# Variants of a minibinder against KefF

The target is the bacterial glutathione-regulated potassium-efflux system ancillary protein KefF.

Target sequence: MSRKVLVLFAHPDLGTSRINRRMVEVLADLNDVTLHDLYAAYPDFNINVRLEQERCTAHDVLVFQHPFYWYSCPALLKQWMDEVLTFGWAYGSKGTALRGKKLLSAISTGGSAQAYTPEGFHGRRVEDLLMPFDQMARLCGMSYLPPFLFHATRGAQDHDIEIHATAYLGQITALRDDGSE

Starting design: RLRSLMDPDAVDYDDNPIDLVAELGGLNLTAEEEAVVELHQDERHRRIRRARGLDPDEFIRRR

All structures and binding outcomes here come from computation, with no experimental measurement behind them.

## D14I

Binder Asp14, a loop residue, becomes isoleucine. The aspartate hydrogen-bonds to target His11, Ser17 and Asn20 and to the backbone of Arg18 and Ile19. The variant is expected to be a weaker binder, so the starting design remains the running best. No reliable bound arrangement emerges, probably because a hydrocarbon side chain cannot replace any of those bonds.

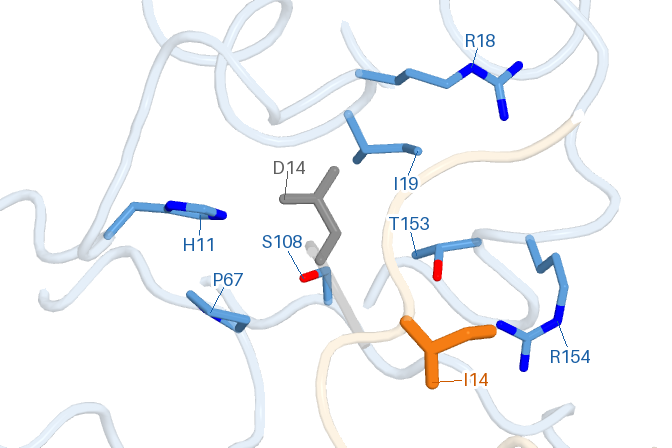
D14I laid onto the earlier design's pose, with the old side chain gray, the new one orange and target residues, including His11, Arg18 and Ile19, blue. These views use one predicted model apiece and draw its polar contacts as dashes; the text goes by what most predictions agree on, which may be fewer bonds.

## R47N

In the binder's second helix, asparagine replaces Arg47, which lies against target Asp13 and Thr16 and forms a salt bridge with Asp13. Predicted binding is about the same, and the edit is not kept. Asn47 hydrogen-bonds to both target residues, which may make up for the lost charge pair.

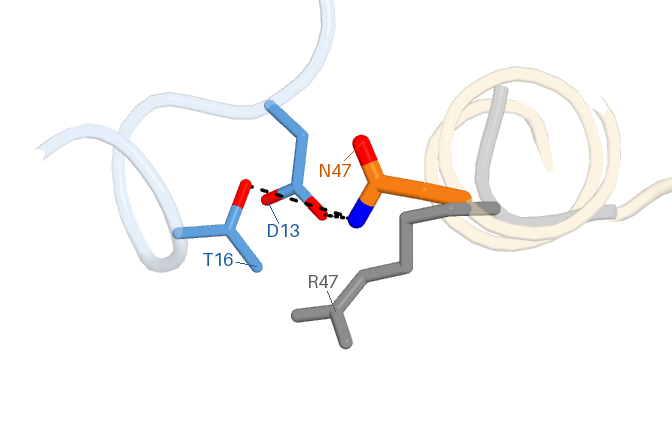
R47N beside target Asp13 and Thr16.

## D15R

This edit reverses the charge of binder Asp15, a loop residue that hydrogen-bonds to the backbone of target Gly110 and forms a salt bridge with target Arg154. The predicted effect is negative, and the edit is dropped. The variant cannot be placed on the target with confidence. A long, positive side chain may crowd the site and repel Arg154.

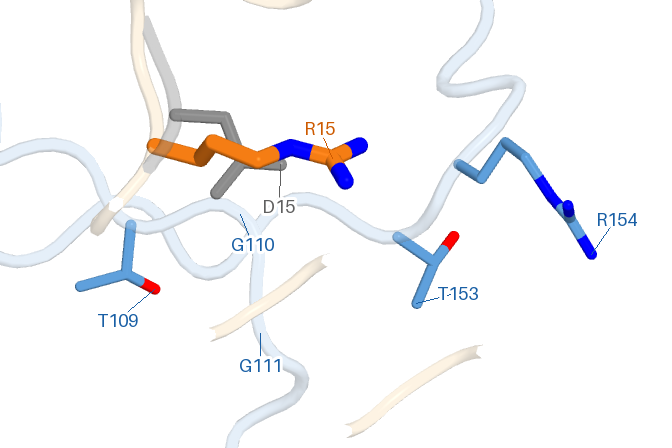
D15R with target Gly110, Thr153 and Arg154.

## D14S

Serine takes the place of binder Asp14 amid its hydrogen bonds to target His11 and the stretch from Ser17 to Asn20. A weaker binder is expected, and aspartate stays. The variant's position on the target is uncertain. Polarity alone seems insufficient, since one short hydroxyl lacks the reach, charge and paired oxygens of a carboxylate.

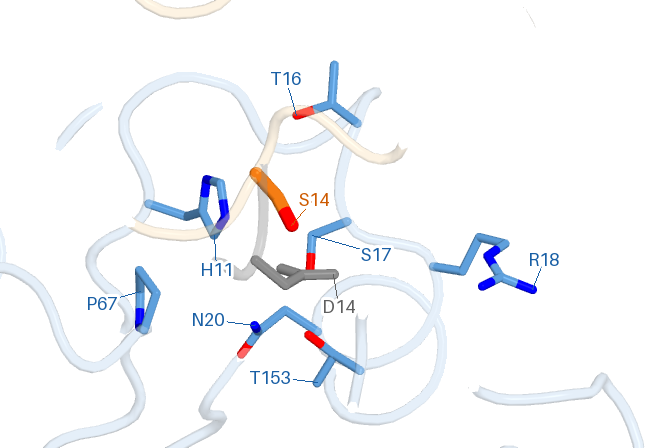
D14S among target His11, Ser17, Arg18 and Asn20.

## R52I

Arg52, in the binder's second helix, rests on target Phe45 and is changed to isoleucine. The predicted effect is roughly neutral, leaving the running best as it is. Ile52 meets target Tyr39 instead, apparently exchanging one aromatic neighbor for another of similar value.

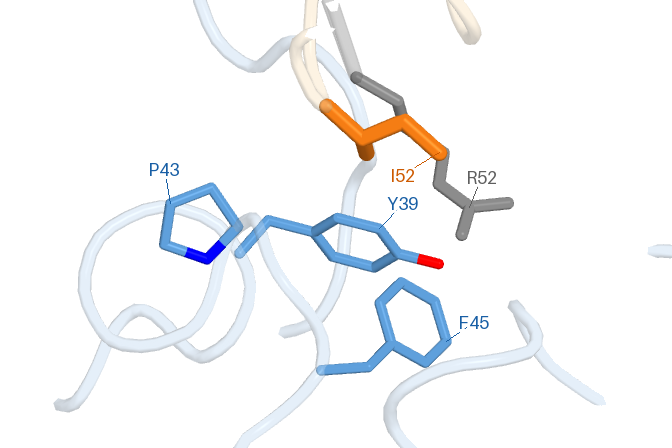
R52I near target Tyr39, Pro43 and Phe45.

## N16T

Threonine replaces Asn16, a binder loop residue that only grazes target Phe68, Tyr69 and Trp70. The variant is expected to bind about as well as the running best and is not carried forward. Thr16 settles against Tyr69, while binder Ile18 loses contact with target His122. The gain and loss may offset each other.

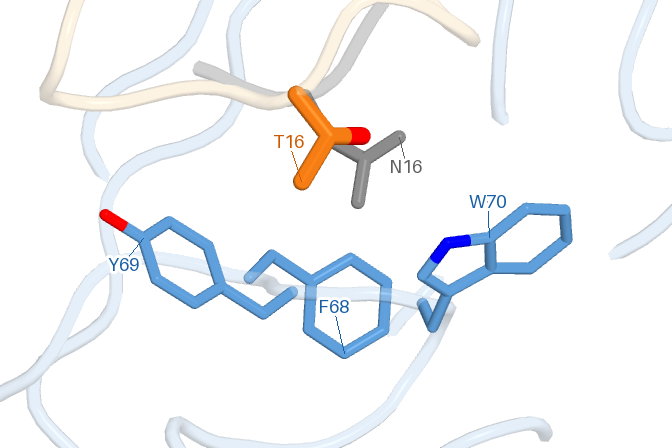
N16T alongside target Phe68, Tyr69 and Trp70.

## D14P

Binder Asp14 becomes proline. Besides its side-chain network, the aspartate uses its backbone to hydrogen-bond to target Ser108. The predicted effect is negative, so the edit is set aside. No dependable model of the complex results. Proline removes both the carboxylate and the backbone NH, but since isoleucine and serine also fare worse, the missing carboxylate is the likeliest shared cause.

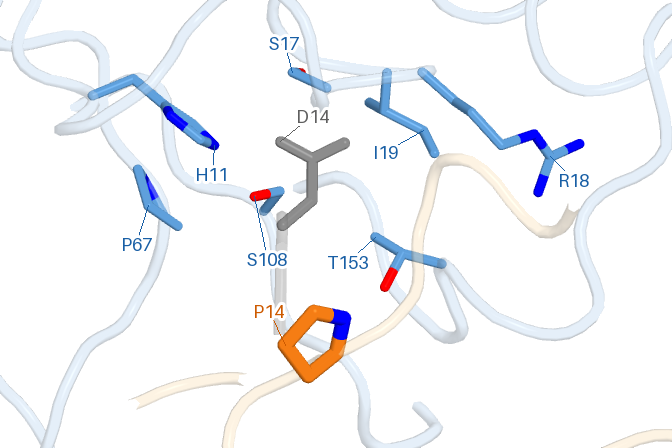
D14P laid onto the earlier design's pose, with target His11, Ser17 and Ser108.

## I48Y

Ile48, in the binder's second helix, sits against target Pro12 and is replaced by tyrosine. Little change in binding is predicted, and isoleucine stays. Tyr48 merely brushes target Phe45. Binder Asp12 also loses its packing against target Thr153 and Arg154, as does binder Tyr13 against target Thr16. The contacts do not explain why these losses cost so little.

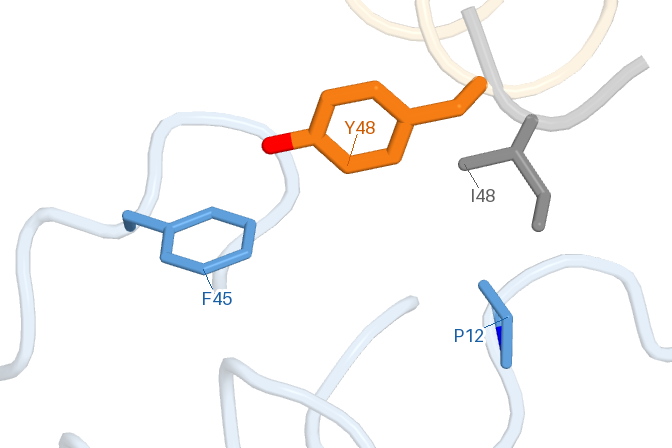
I48Y with target Pro12 and Phe45.

## Y13E

Glutamate replaces binder Tyr13, a loop residue that leans on target Thr16 and hydrogen-bonds through its backbone to target His11 and Tyr69. This variant is expected to be a weaker binder and is dropped. Its binding geometry is unresolved. A plausible cause is the added negative charge, close to target Asp13 and within an already acidic binder loop.

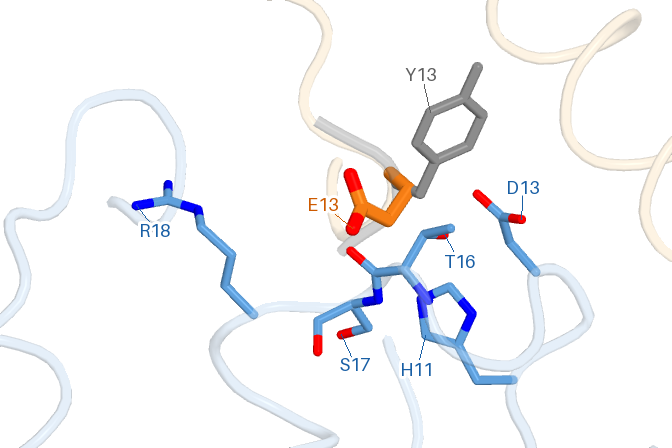
Y13E near target His11, Asp13 and Thr16.

## N16L

Binder Asn16, in light contact with target Phe68, Tyr69 and Trp70, becomes leucine. The predicted effect is negative, and the running best is unchanged. The model offers no trustworthy placement for the variant. Since threonine is tolerated, this loop position may need a compact polar side chain.

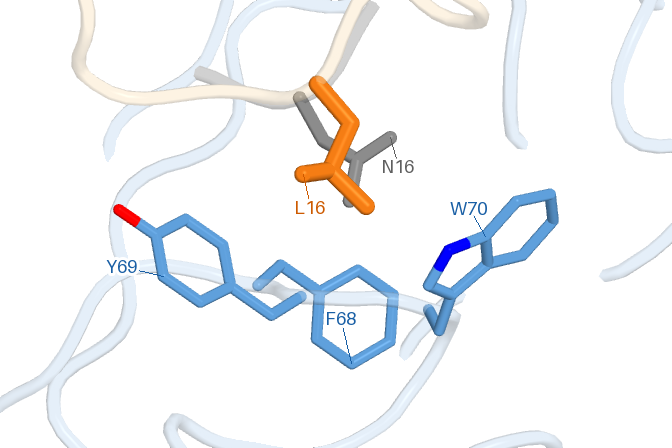
N16L beside target Phe68, Tyr69 and Trp70.

## D15S

Serine replaces binder Asp15, removing the carboxylate from a residue that pairs with target Arg154 and bonds to the backbone of target Gly110. The variant is expected to be a much stronger binder and becomes the running best.

Ser15 itself makes only glancing contacts, with target Pro67, Tyr69, Thr109, Gly110 and Thr153. Around it, the backbone of binder Ala10 gains a hydrogen bond to target Arg154, binder Asn16 bonds to the backbone of target Trp70, and binder Pro17 meets target Tyr69. Binder Ile18 and Leu20 lose contact with target His122 and Arg154, respectively. A small, neutral residue may let the whole loop seat better, and it avoids the cost of partly burying a charge next to binder Asp14.

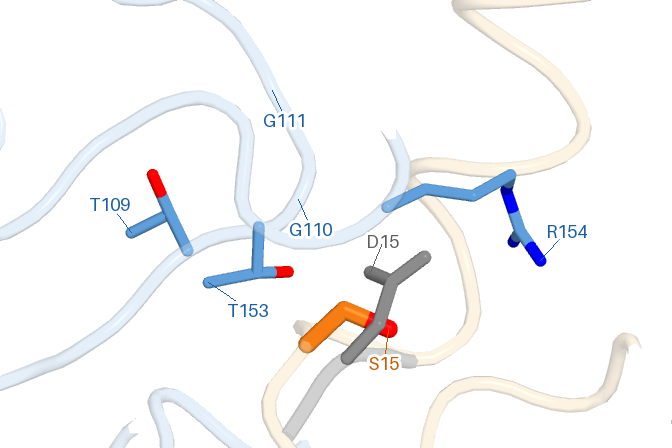
D15S with target Thr109, Gly110, Thr153 and Arg154.

## I48F

With D15S in place, phenylalanine replaces binder Ile48 at its contact with target Pro12. The predicted effect is negative, so the edit is not kept. Phe48 reaches target Pro12, Asp13 and Tyr69, and binder Leu20 regains target Arg154. However, binder Asn16 loses its bond to target Trp70, and binder Pro17 parts from target Tyr69 and Trp70. Both aromatic replacements at position 48 thus come with lost loop contacts, suggesting that a ring here shifts the loop, although tyrosine carries no clear penalty in the starting design.

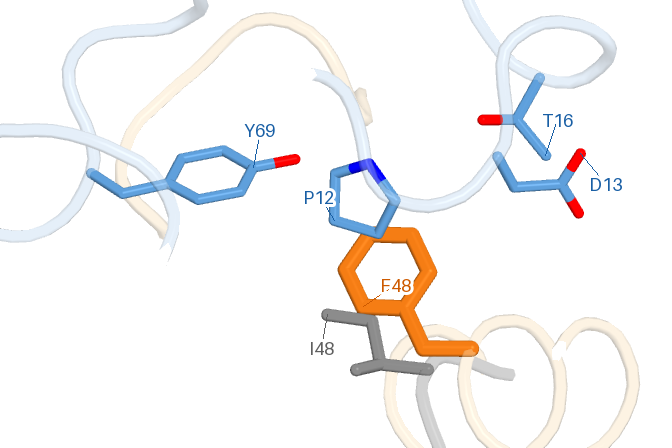
I48F among target Pro12, Asp13, Thr16 and Tyr69.

## D19P

Asp19, in the binder's first helix, becomes proline. The aspartate hydrogen-bonds to the backbone of target Gly110 and Gly111 and to target Tyr116 and His122. A much weaker binder is expected, and aspartate is retained. The variant has no well-defined place on the target. Proline cannot supply these bonds and may also distort the helix.

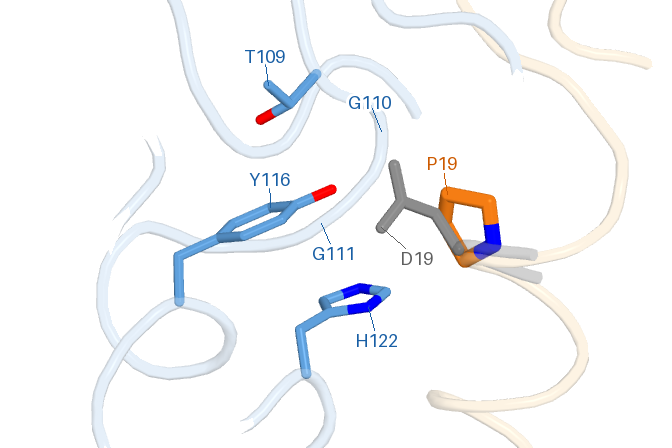
D19P near target Gly110, Gly111, Tyr116 and His122.

## Y13M

Methionine replaces binder Tyr13, which touches target Thr16 while its backbone bonds to target His11 and Tyr69. The predicted effect is positive, and Y13M joins D15S in the running best.

Met13 keeps both backbone bonds and lies against target Asp13. In the binder's second helix, Arg47 gains packing with target Asp13 and trades its packing against target Thr16 for a hydrogen bond. Binder Ala51 takes over from Ile48 at target Pro12, while binder Arg44 draws away from target Tyr69. A flexible, uncharged side chain may fit here more easily than a ring, without the repulsion likely for glutamate.

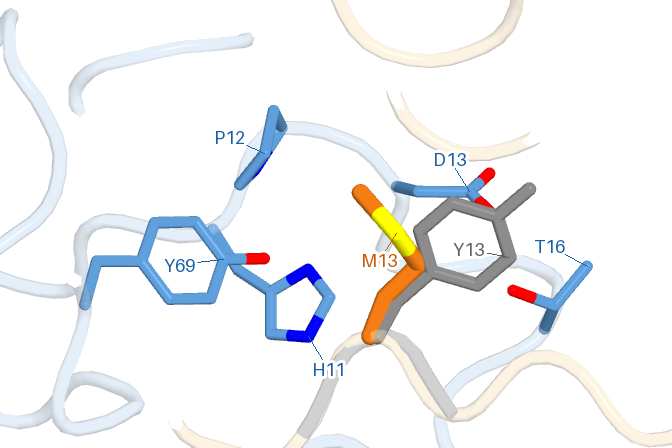
Y13M with target His11, Asp13, Thr16 and Tyr69.

## N16P

Binder Asn16 is changed to proline. In the running best, it contacts target Phe68 and hydrogen-bonds to target Tyr116 and the Trp70 backbone. The predicted effect is strongly negative, and the edit is discarded. Pro16 sits against target Phe68 and Tyr69 without those bonds. Binder Pro17 loses target Tyr69 and Trp70, and binder Ile18 also loses Trp70, although Ile18 and Ile48 regain target His122 and Pro12, respectively. Two consecutive prolines probably force the loop into a less suitable shape.

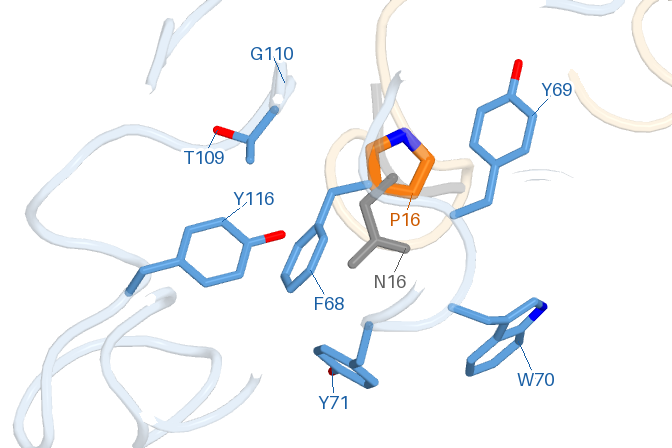
N16P beside target Phe68, Tyr69, Trp70 and Tyr116.

## D19H

Histidine replaces binder Asp19, the hydrogen-bond partner of target Gly110, Gly111, Tyr116 and His122. The variant is expected to be a far weaker binder, so the running best stands. His19 still touches both glycines but bonds only to Gly111. Binder Asn16 loses its hydrogen bonds too, while binder Ser15 gains one to Gly110 and binder Arg44 returns to target Tyr69. Together with D19P, this suggests that the site needs a compact carboxylate able to accept several hydrogen bonds at once.

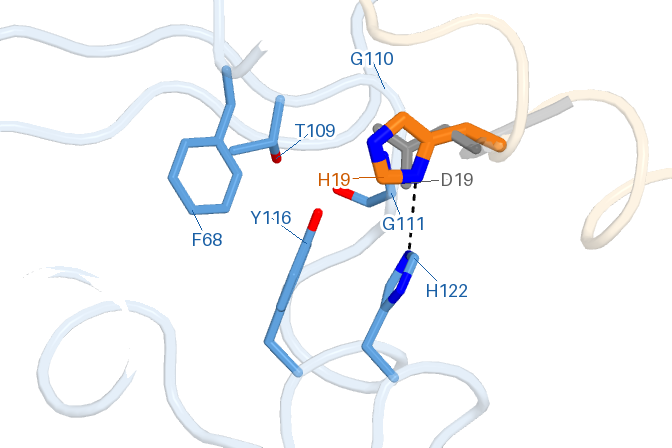
D19H among target Gly110, Gly111, Tyr116 and His122.

## L5Y

Leu5, in the binder's opening loop, just reaches target Arg154 and is replaced by tyrosine. The predicted effect is negative, and leucine stays. Tyr5 makes fuller contact with Arg154, as does binder Arg44 with target Tyr69. Binder Asn16 now rests on target Trp70 but gives up its hydrogen bonds and its contact with target Phe68. These mixed changes offer no clear explanation.

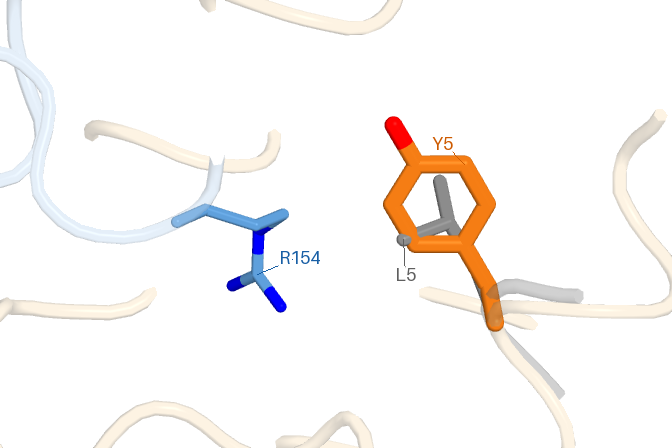
L5Y next to target Arg154.

## R44F

Phenylalanine replaces Arg44, which sits in the binder's second helix and only skims target Tyr69. This variant is expected to be a stronger binder, and the edit is carried forward.

Phe44 packs against Tyr69, binder Ser15 bonds to the backbone of target Gly110, and binder Ile18 regains target His122. Binder Asn16 moves onto Tyr69, leaving target Phe68 and its bonds to target Trp70 and Tyr116. The likely benefit is an aromatic partner for Tyr69 in place of a flexible, charged one. The Asn16 bonds appear dispensable, so their loss alone is unlikely to explain the earlier setbacks.

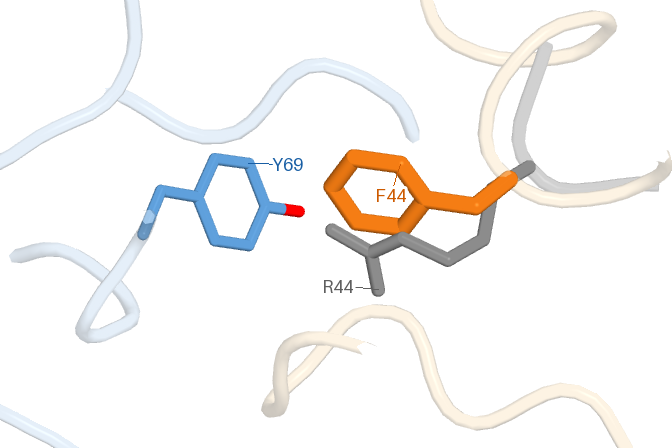
R44F beside target Tyr69.

## Y13M, D15S and R44F together

The overall best design carries these three edits. It is expected to be a much stronger binder than the starting design, and its interface is modelled with confidence.

Final sequence: RLRSLMDPDAVDMDSNPIDLVAELGGLNLTAEEEAVVELHQDEFHRRIRRARGLDPDEFIRRR

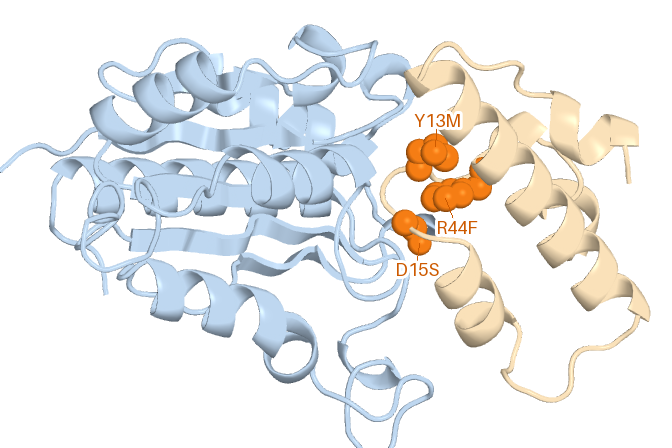
The whole final complex, with the target pale blue, the binder pale orange and the side chains changed by Y13M, D15S and R44F as orange spheres.

## What KefF wants from a binder

The predictions favor two aspartate anchors. Binder Asp14 bonds to target His11 and the Ser17 to Asn20 segment, while binder Asp19 bonds to target Gly110, Gly111, Tyr116 and His122. Both sites offer backbone and side-chain hydrogen-bond partners suited to a carboxylate, and every replacement tried weakens predicted binding.

In the binder loop around Asp14, the predictions favor uncharged residues: flexible methionine at 13, small serine at 15, and a compact polar residue such as asparagine at 16. They argue against glutamate at 13, either aspartate or arginine at 15, and leucine or proline at 16. Position 15 shows that a salt bridge can be worth giving up, and binder Glu23 still supplies one to target Arg154.

On the binder's second helix, the preferred partner for target Tyr69 is phenylalanine at 44, while positions 47 and 52 tolerate the replacements tried. Aromatic bulk brings no predicted benefit at binder positions 5 and 48, even where it adds contacts. On the first helix, binder Ile18 covers target Trp70, Tyr71 and His122, and binder Val21 and Ala22 meet target Phe121. These nonpolar contacts are part of the best predicted interface, though no variant tests them directly.